# An antibody Fv against a Petrotoga FeoA-like protein

The target is a ferrous iron transporter FeoA-like domain-containing protein from Petrotoga, possibly a single domain of it.

Target sequence: MYLIELHNGDKAIVKRINGGTNLTRRLLQMGVIPGVEIKVIRNNKYGPMILEIFGNKVMIGRGMASAIEVG

Starting Fv: VH: QVHLVQSGSELKKPGASVKVSCKASGYTFTDYPVKWVRQAPGQGLEWMGWILTDIGFKAYAQGFTGRFVFSLDTSVDTAFLEISSLKTEDTGIYYCATLLISDSSSSSGSPSYSEVWGRGTLVTVSS VL: QSVLTQPPSASGTPGQSVNISCSGSSSVNLSQGVYWYQQLPGTAPKLLIYRNDARPSGVPDRFSGSKSDTSASLAISGLRSEDEADYYCATLDKSLMAELFGGGTKLTVL

In silico complex, binder last:
């Protein structure tokens, strides 16, 4: 299952990042790390998503979000 | 069932090198990272770092950025820890561990989380 | 520096309850929750509690966890002699991309 499939208020744990080294490094720096819990604040099914990670709100584009596999 | 099988204990002299293996079975090795944890004799747990098993990205804790190298052989589902220029203070038990996360699309609505640990590899460094 | 502090020891008698505390220094971010590990003598650590109060499958409900803003507690009810072990708290730390362990608590069951 991928992060972009989740709805507002859903929580999930990061399983892995399906991307190249540069994309993976960027996501890790944003706190998207295997084992970390993410809460979806806003997903309108187009445009950027708003997430809560480590207690902070983070905006992420759908391209990057589509690479995040969650459980 | 999920297992991490670690290589056997090692007795080394200062200045030598050691390579500890951690062979995974019972799950898709490239789906989950491997973390490494050291425990010196009579001491607590010390996080050393982790490696992403799909792309080989490595993160080392401060203090482990020099002589400690994580590596993989994904053809045999194995992670490795290599320690070069061994010192007596490197003596300890070295654990590998991974996490298992279920698919959140299940009827529970919440992911399950578990960890699987190897039994540890004792490395003894003495002159 | 980021530190999780535990009492070095704790004790209790069979059948009673014990709490083991875990306190974060001011720089520690506990938003990912506190994890608890049991290490029986001569064995690898075992995860007892994740994200403050959740139990992995197979962990008995006499182990429970709680958290406030800067601290956490592991409660063990119905103490048994086999609970004699070292207990570690831990959390995930974004700045380290890492797991941060407490110093451990040796639990003696008298």
């Amino acid at each position: 299952m991928y992060l972009i499939e989740l709805h507002n208020g859903d929580k999930a744990i990061v399983k892995r990042i399906n991307g190249g080294t540069n994309l993976t490094r960027r996501l890790l720096q944003m706190g998207v790390i295997p084992g970390v819990e993410i809460k979806v604040i806003r997903n309108n099914k187009y445009g950027p998503m708003i997430l809560e990670i480590f207690g902070n709100k983070v905006m992420i584009g759908r391209g990057m979000a589509s690479a995040i596999e969650v459980g | 069932q999920v297992h991490l099988v670690q290589s056997g204990s090692e007795l080394k002299k200062p200045g030598a090198s050691v390579k500890v293996s951690c062979k995974a079975s019972g799950y898709t090795f490239t789906d989950y990272p491997v973390k490494w944890v050291r425990q010196a004799p009579g001491q607590g747990l010390e996080w050393m770092g982790w490696i992403l098993t799909d792309i080989g990205f490595k993160a080392y804790a401060q203090g482990f950025t020099g002589r400690f190298v994580f590596s993989l052989d994904t053809s045999v589902d194995t992670a490795f820890l290599e320690i070069s220029s061994l010192k007596t203070e490197d003596t300890g038990i070295y654990y590998c561990a991974t996490l298992l996360i279920s698919d959140s699309s299940s009827s529970s609505g919440s992911p399950s989380y578990s960890e699987v640990w190897g039994r540890g590899t004792l490395v003894t460094v003495s002159s | 520096q980021s530190v999780l502090t535990q009492p070095p020891s704790a004790s209790g008698t069979p059948g009673q309850s014990v709490n083991i505390s875990c306190s974060g220094s001011s720089s520690v971010n506990l938003s990912q929750g506190v994890y608890w590990y049991q290490q029986l003598p001569g064995t690898a650590p075992k995860l007892l509690i994740y994200r403050n109060d959740a139990r992995p499958s197979g962990v008995p409900d006499r182990f429970s966890g709680s958290k406030s803003d800067t601290s956490a507690s592991l409660a063990i009810s119905g103490l048994r002699s086999e609970d004699e072990a070292d207990y570690y708290c831990a959390t995930l730390d974004k700045s380290l991309m890492a797991e941060l362990f407490g110093g451990g608590t040796k639990l003696t069951v008298l």

The site spans a strand bearing Ile13, Lys15 and Arg16, a helix with Thr24 and Leu28, the stretch from Gly31 to Glu37, and a loop presenting Phe54. Antibody residues are marked HC (heavy chain) or LC (light chain) and numbered sequentially along each chain; unmarked residues belong to the target.

All structures and binding effects here are computed, not measured, and may be mistaken. Each mutant is compared with the template, the best design up to that point.

## HC p.Ser104Lys + LC p.Ser31Gly + LC p.Leu92Ile

Computed binding is essentially unchanged, and the starting Fv remains the template. HC Lys104 in CDR-H3 newly reaches Met1, Gly71 and the Lys11 backbone, while LC Gly31 gives up the serine's hold on Phe54. Gain and loss may cancel. LC Ile92 meets Val36 and Phe54 as leucine did.

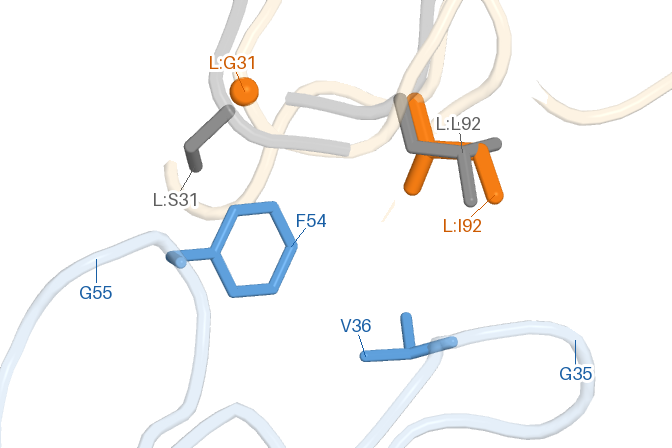
LC p.Leu92Ile and LC p.Ser31Gly near Val36 and Phe54, with old side chains gray, new ones orange and target residues blue. Each close-up shows one of several predicted models, with close polar atoms joined by dashes; the text counts only contacts that most of the models share.

## HC p.Asp54Asn + HC p.Ser110Asp + LC p.Tyr35Arg

This mutant outperforms the template by a wide margin in silico and replaces it. In CDR-H2, HC Asp54 only grazed Ile17; asparagine lies against Arg16 and hydrogen-bonds to Asn18 and the Ile17 backbone. Nearby, HC Thr30 gains a backbone hydrogen bond to Arg16, and HC Asp31 a salt bridge to Lys15.

HC 110 has no stable contact and LC 35 only brushes Gly35, before and after. The new amide, which can donate as well as accept hydrogen bonds, is the likeliest contributor, though it is not tested alone.

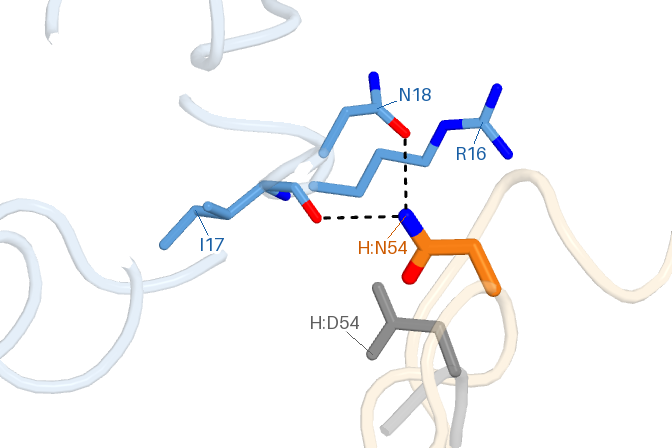
HC p.Asp54Asn beside Arg16, Ile17 and Asn18.

## HC p.Leu99Ile + LC p.Leu30Arg

Computed binding drops steeply, and the Fv docks differently. HC 99 in CDR-H3 trades a faint contact with Gly35 for one with Ile33, and LC 30 engages the target in neither form. These contacts do not explain the loss.

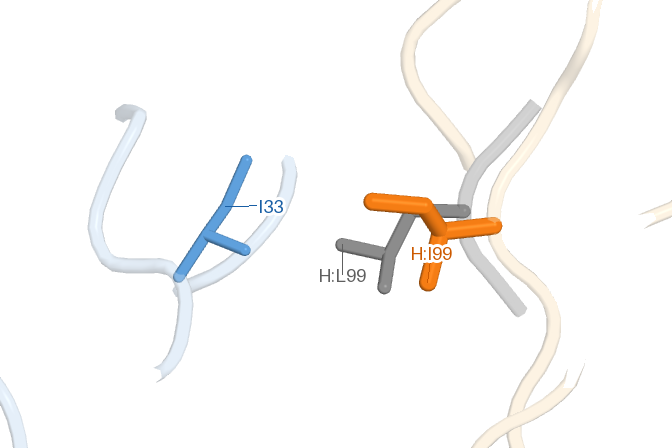
HC p.Leu99Ile near Ile33, with the old binder laid onto the new pose.

## HC p.Leu52Ile + LC p.Leu92Phe

The predicted effect is strongly negative, with no reliable binding mode. HC Leu52 was only loosely near Thr24 and Pro34, while LC Leu92 in CDR-L3 rested on Gly35 and Val36. Since isoleucine appeared tolerable at LC 92, the larger ring may crowd this spot.

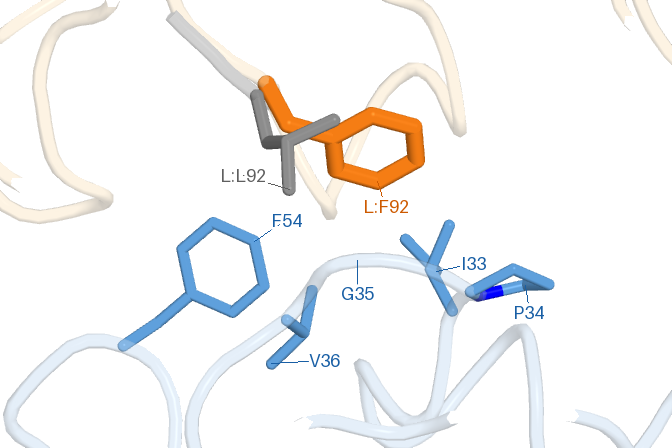
LC p.Leu92Phe near Gly35, Val36 and Phe54, overlaid on the template's pose.

## HC p.Leu99Glu + LC p.Arg35Tyr + LC p.Lys94Arg

The mutant badly underperforms in silico and cannot be placed with confidence. Glutamate brings a charge where HC Leu99 skirted Gly35, and arginine alters the side chain lying along Met30, Gly31 and Phe54. Either could be costly, as could undoing the earlier LC 35 change.

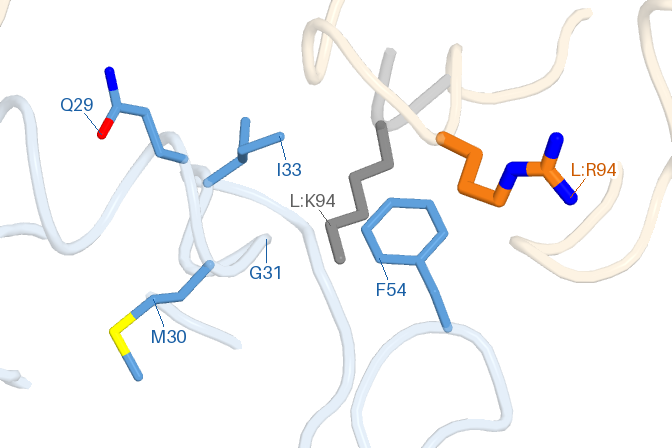
LC p.Lys94Arg near Met30, Gly31 and Phe54, overlaid on the template's pose.

## HC p.Asp31Leu + LC p.Asn29Gly

Computed binding falls sharply, leaving the docking uncertain. HC Asp31 in CDR-H1 formed salt bridges with Lys15 and Arg16, and LC Asn29 in CDR-L1 hydrogen-bonded to the Phe54 backbone. Neither replacement has a polar side chain, so anchors probably go at both ends of the site.

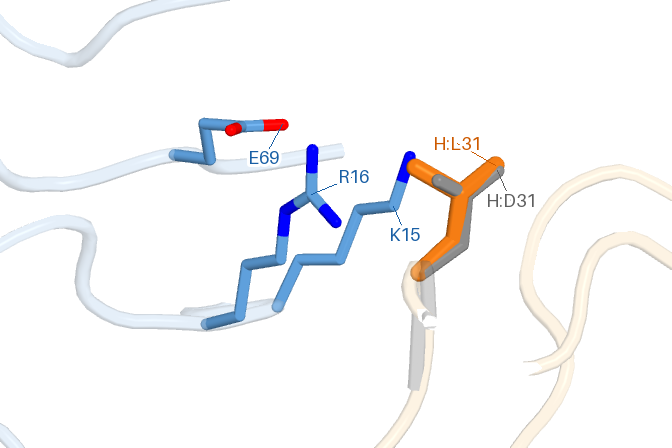
HC p.Asp31Leu near Lys15 and Arg16, overlaid on the template's pose.

## HC p.Leu52Asp + HC p.Leu99Tyr + HC p.Tyr113Arg

Here the predicted effect is severely negative, and no dependable complex emerges. HC Tyr113 covered Ile13, a nonpolar partner that arginine may suit poorly. Aspartate also brings charge near Thr24 and Pro34, and tyrosine adds bulk and a hydroxyl near Gly35. Their shares cannot be separated.

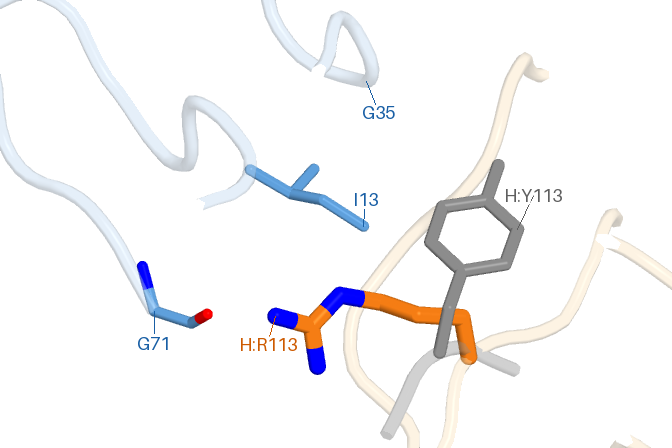
HC p.Tyr113Arg with Ile13, Gly35 and Gly71.

## HC p.Trp50Tyr + LC p.Gln32Phe + LC p.Met97Phe

This combination greatly underperforms in silico, with no trustworthy orientation. HC Trp50 sat against Leu28 and Pro34, and LC Met97 against Leu28 and Ile33; differently shaped rings may spoil that fit. Phenylalanine also lacks the amide of LC Gln32, which spanned Val36, Glu37 and Phe54 and hydrogen-bonded to the Glu37 backbone.

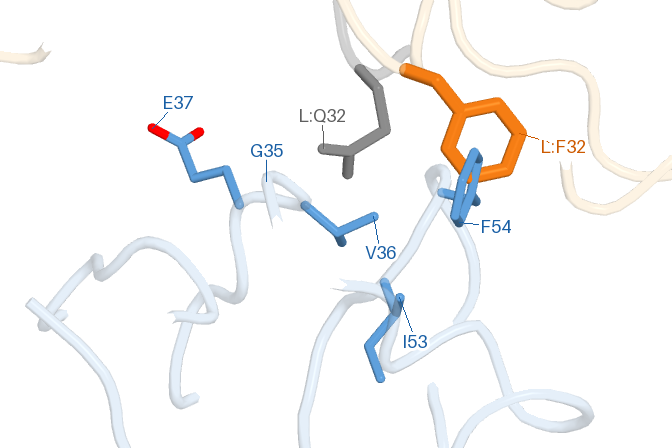
LC p.Gln32Phe near Val36, Glu37 and Phe54, overlaid on the template's pose.

## HC p.Asp31Leu + LC p.Gln32Lys

Computed binding goes far down, and the placement is unreliable. Leucine again forfeits the salt bridges to Lys15 and Arg16. Lysine at LC 32 could in principle pair with Glu37, but glutamine's hydrogen bond was to that residue's backbone, which a charge need not replace.

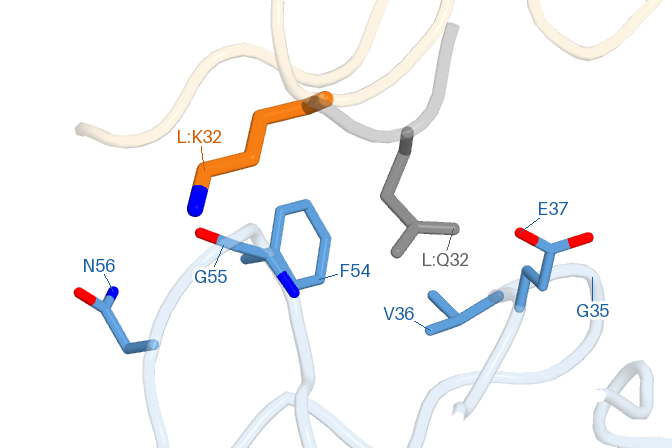
LC p.Gln32Lys near Val36, Glu37 and Phe54, overlaid on the template's pose.

## HC p.Leu99Ser + LC p.Ser31Gly + LC p.Lys94Gln

A large negative effect is predicted, with no convincing docking. Glycine removes the LC Ser31 side chain, which bonded to the Phe54 and Gly55 backbone, although an earlier mutant absorbed this change. Shrinking HC 99 near Gly35, or placing a shorter polar residue against Met30 and Phe54, may matter more.

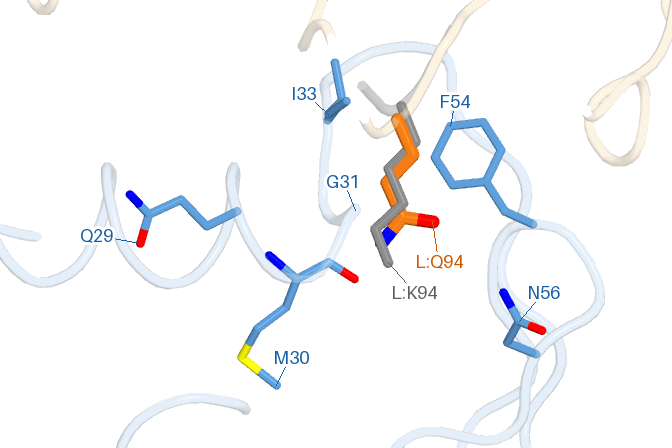
LC p.Lys94Gln with Met30, Gly31 and Phe54.

## HC p.Pro111Asp + LC p.Gln32Thr

The template remains far ahead in silico. LC Thr32 still touches Phe54 but loses Val36 and Glu37, apparently being too short. LC Asn29 also loses its hydrogen bond, and LC Leu92 leaves Gly35 and Val36. HC 111 has no lasting contact either way, which points toward the LC change.

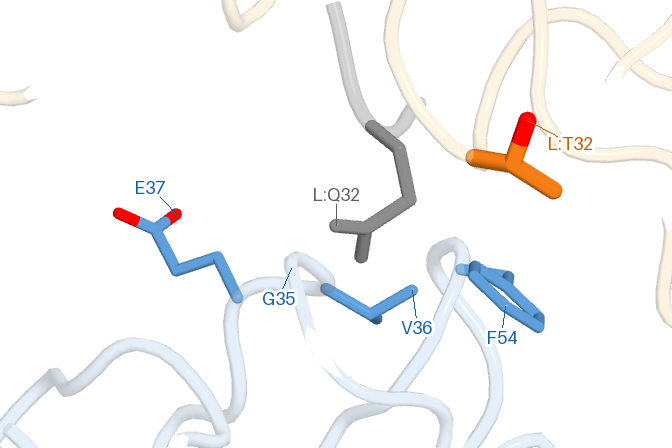
LC p.Gln32Thr beside Val36, Glu37 and Phe54.

## LC p.Asn52Ser + LC p.Ala98Gly

Computed binding goes up, and this mutant becomes the template. LC 52 in CDR-L2 stays clear of the target, and LC Gly98 only just comes to touch Ile33. Meanwhile LC Met97 shifts from Ile33 to Gln29, and LC Asn29 settles against Phe54. The benefit may be indirect, perhaps from a more flexible CDR-L3.

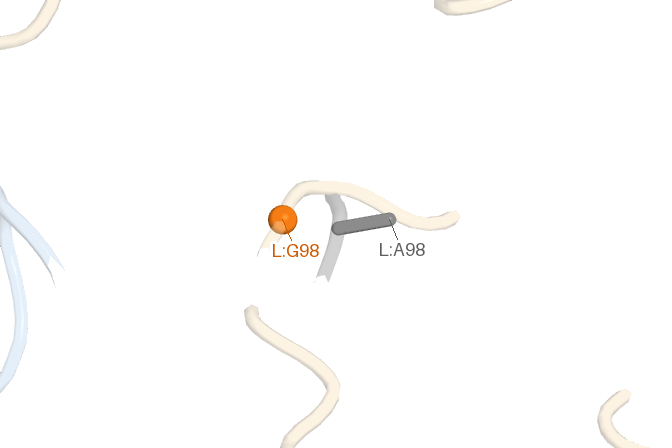
LC p.Ala98Gly, with no target residue close enough to be drawn.

## HC p.Tyr32Arg + HC p.Leu99Ile

The predicted effect is negative. HC Tyr32 lay along Lys15, whereas arginine sets positive charge beside positive charge. HC Asp31 loses Lys15 and HC Asn54 no longer rests on Arg16, consistent with repulsion. Isoleucine also loosens HC 99's contact with Pro34, and HC Pro111 reaching Ile13 does not compensate.

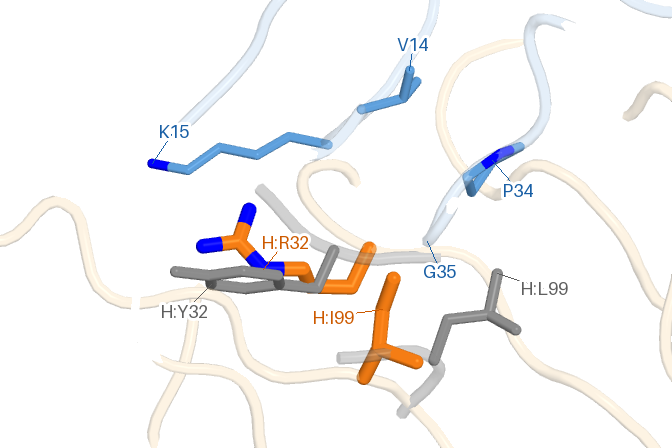
HC p.Leu99Ile and HC p.Tyr32Arg near Lys15, Pro34 and Gly35.

## HC p.Leu52Val + LC p.Ser31Trp + LC p.Leu92Trp

This mutant underperforms heavily in silico and adopts another orientation. HC 52 moves from Arg16 to Phe54, LC 31 moves from Phe54 to Lys15 and Gly71, and LC 92 keeps Gly35, now with a backbone hydrogen bond, but loses Val36. The tryptophans may be too bulky for the original arrangement.

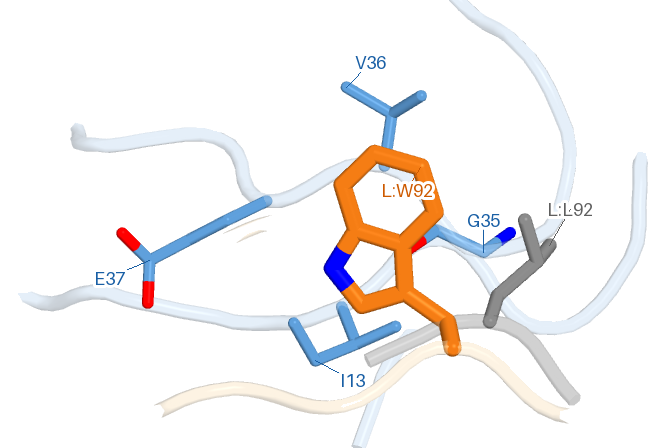
LC p.Leu92Trp near Gly35 and Val36, with the old binder laid onto the new pose.

## HC p.Leu99Phe + LC p.Lys94Met

Computed binding rises, making this the new template. HC Phe99 extends leucine's Pro34 contact to Lys15 and Gly35, although HC Asp31 loses Lys15. LC Met94 keeps Met30, Gly31 and Phe54 while shedding a charge. Both plausibly suit these largely nonpolar surfaces, and neither is isolated.

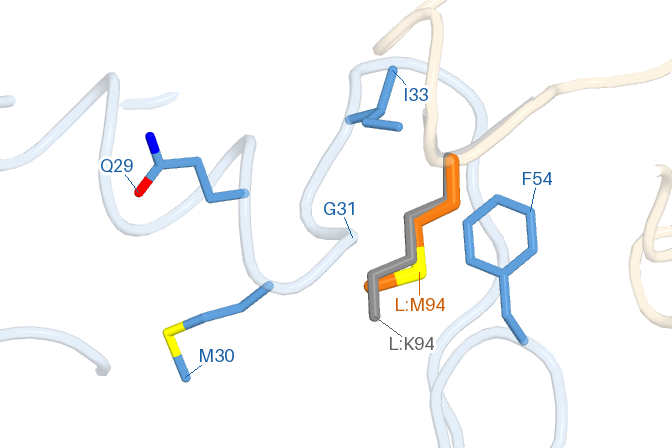
LC p.Lys94Met against Met30, Gly31 and Phe54.

## HC p.Leu52Tyr + HC p.Phe99Met

The predicted effect is neutral, so the template stands. HC Tyr52 firms up leucine's light contacts with Arg16, Ile17, Thr24 and Pro34, and LC Leu92 gains Ile33. HC Met99 keeps Pro34 and Gly35 but loses Lys15, possibly offsetting those gains.

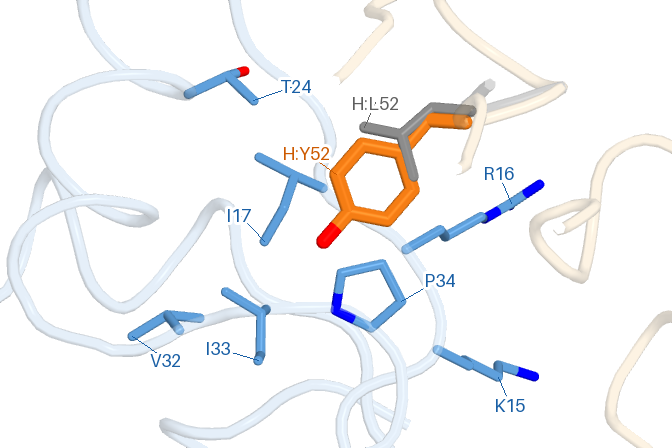
HC p.Leu52Tyr among Arg16, Ile17, Thr24 and Pro34.

## HC p.Asn54Asp + LC p.Asn29Arg

Computed binding goes down drastically. HC Asp54 loses the hydrogen bonds to Ile17 and Asn18, and LC Arg29 lets go of Phe54. HC Asp31 ends up near the like-charged Glu69, while HC Phe57 loses Arg25 and HC Phe99 loses Lys15. This supports asparagine at HC 54, though the LC change may share the blame.

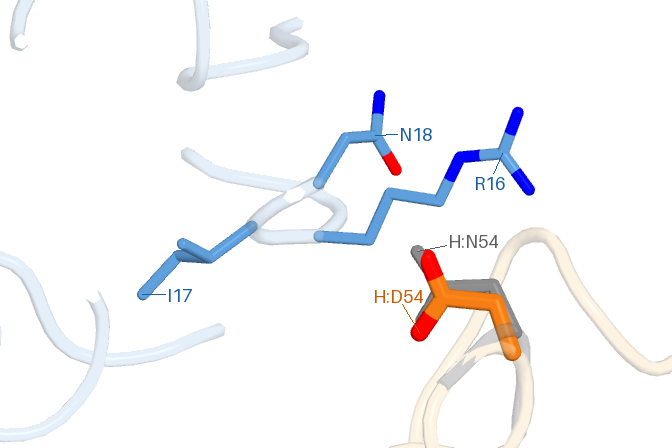
HC p.Asn54Asp beside Arg16, Ile17 and Asn18.

## HC p.Phe57Lys + LC p.Gly33Pro

The mutant falls well short of the template in silico, with no credible docking. HC Phe57 covered Thr21, Thr24, Arg25 and Leu28 on the helix; lysine removes the ring and could repel Arg25. LC Gly33 had no stable contact, but proline could distort CDR-L1.

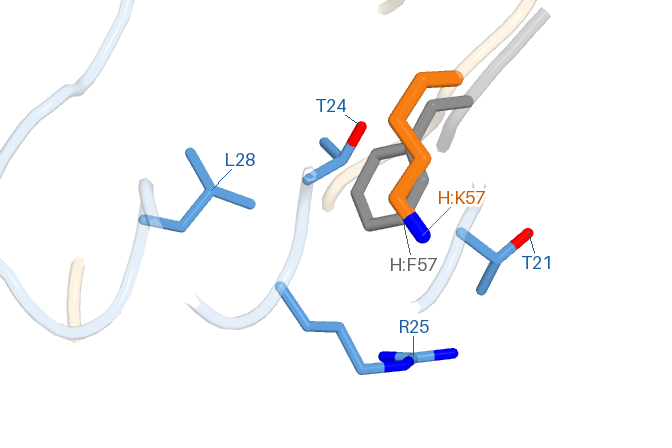
HC p.Phe57Lys near Thr21, Thr24, Arg25 and Leu28, overlaid on the template's pose.

## The resulting design and what the site asks for

The best design carries HC p.Asp54Asn + HC p.Leu99Phe + HC p.Ser110Asp + LC p.Tyr35Arg + LC p.Asn52Ser + LC p.Lys94Met + LC p.Ala98Gly. It far outperforms the starting Fv in silico, with a confidently modelled interface.

Final Fv: VH: QVHLVQSGSELKKPGASVKVSCKASGYTFTDYPVKWVRQAPGQGLEWMGWILTNIGFKAYAQGFTGRFVFSLDTSVDTAFLEISSLKTEDTGIYYCATFLISDSSSSSGDPSYSEVWGRGTLVTVSS VL: QSVLTQPPSASGTPGQSVNISCSGSSSVNLSQGVRWYQQLPGTAPKLLIYRSDARPSGVPDRFSGSKSDTSASLAISGLRSEDEADYYCATLDMSLMGELFGGGTKLTVL

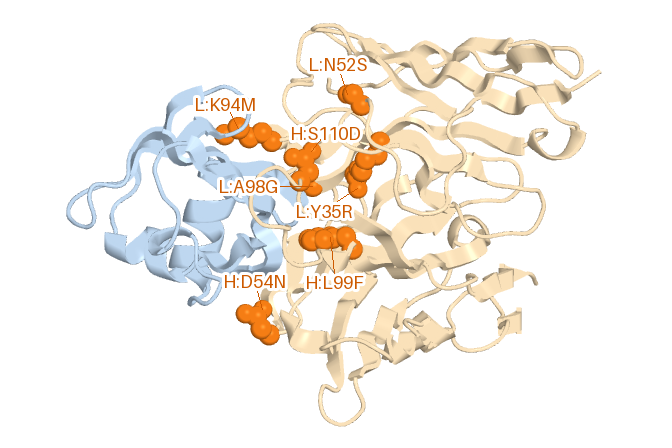
The final complex, with the target pale blue, the binder pale orange and side chains that differ from the start as orange spheres.

Because every mutant combines changes, preferences at single positions are inferred. Along Lys15 to Asn18, the predictions favor an acid at HC 31, tyrosine at HC 32 and a hydrogen-bonding amide at HC 54. Over the helix and Pro34, they favor HC Trp50, HC Phe57, HC Phe99 and LC Met97, with HC Ile101 and HC Tyr113 covering Ile13.

Around Glu37 and Phe54, they favor backbone hydrogen bonds from LC Asn29, LC Ser31 and LC Gln32, alongside the LC Arg51 salt bridge to Glu37. A medium aliphatic residue fits at LC 92 and methionine at LC 94, with glycine possibly helping at LC 98.

The predictions argue against positive charge facing Lys15 or Arg25, large rings at LC 31 or LC 92, polar or β-branched residues at HC 99, and replacing HC Asp31, LC Asn29 or LC Gln32 with side chains that give up their polar bonds.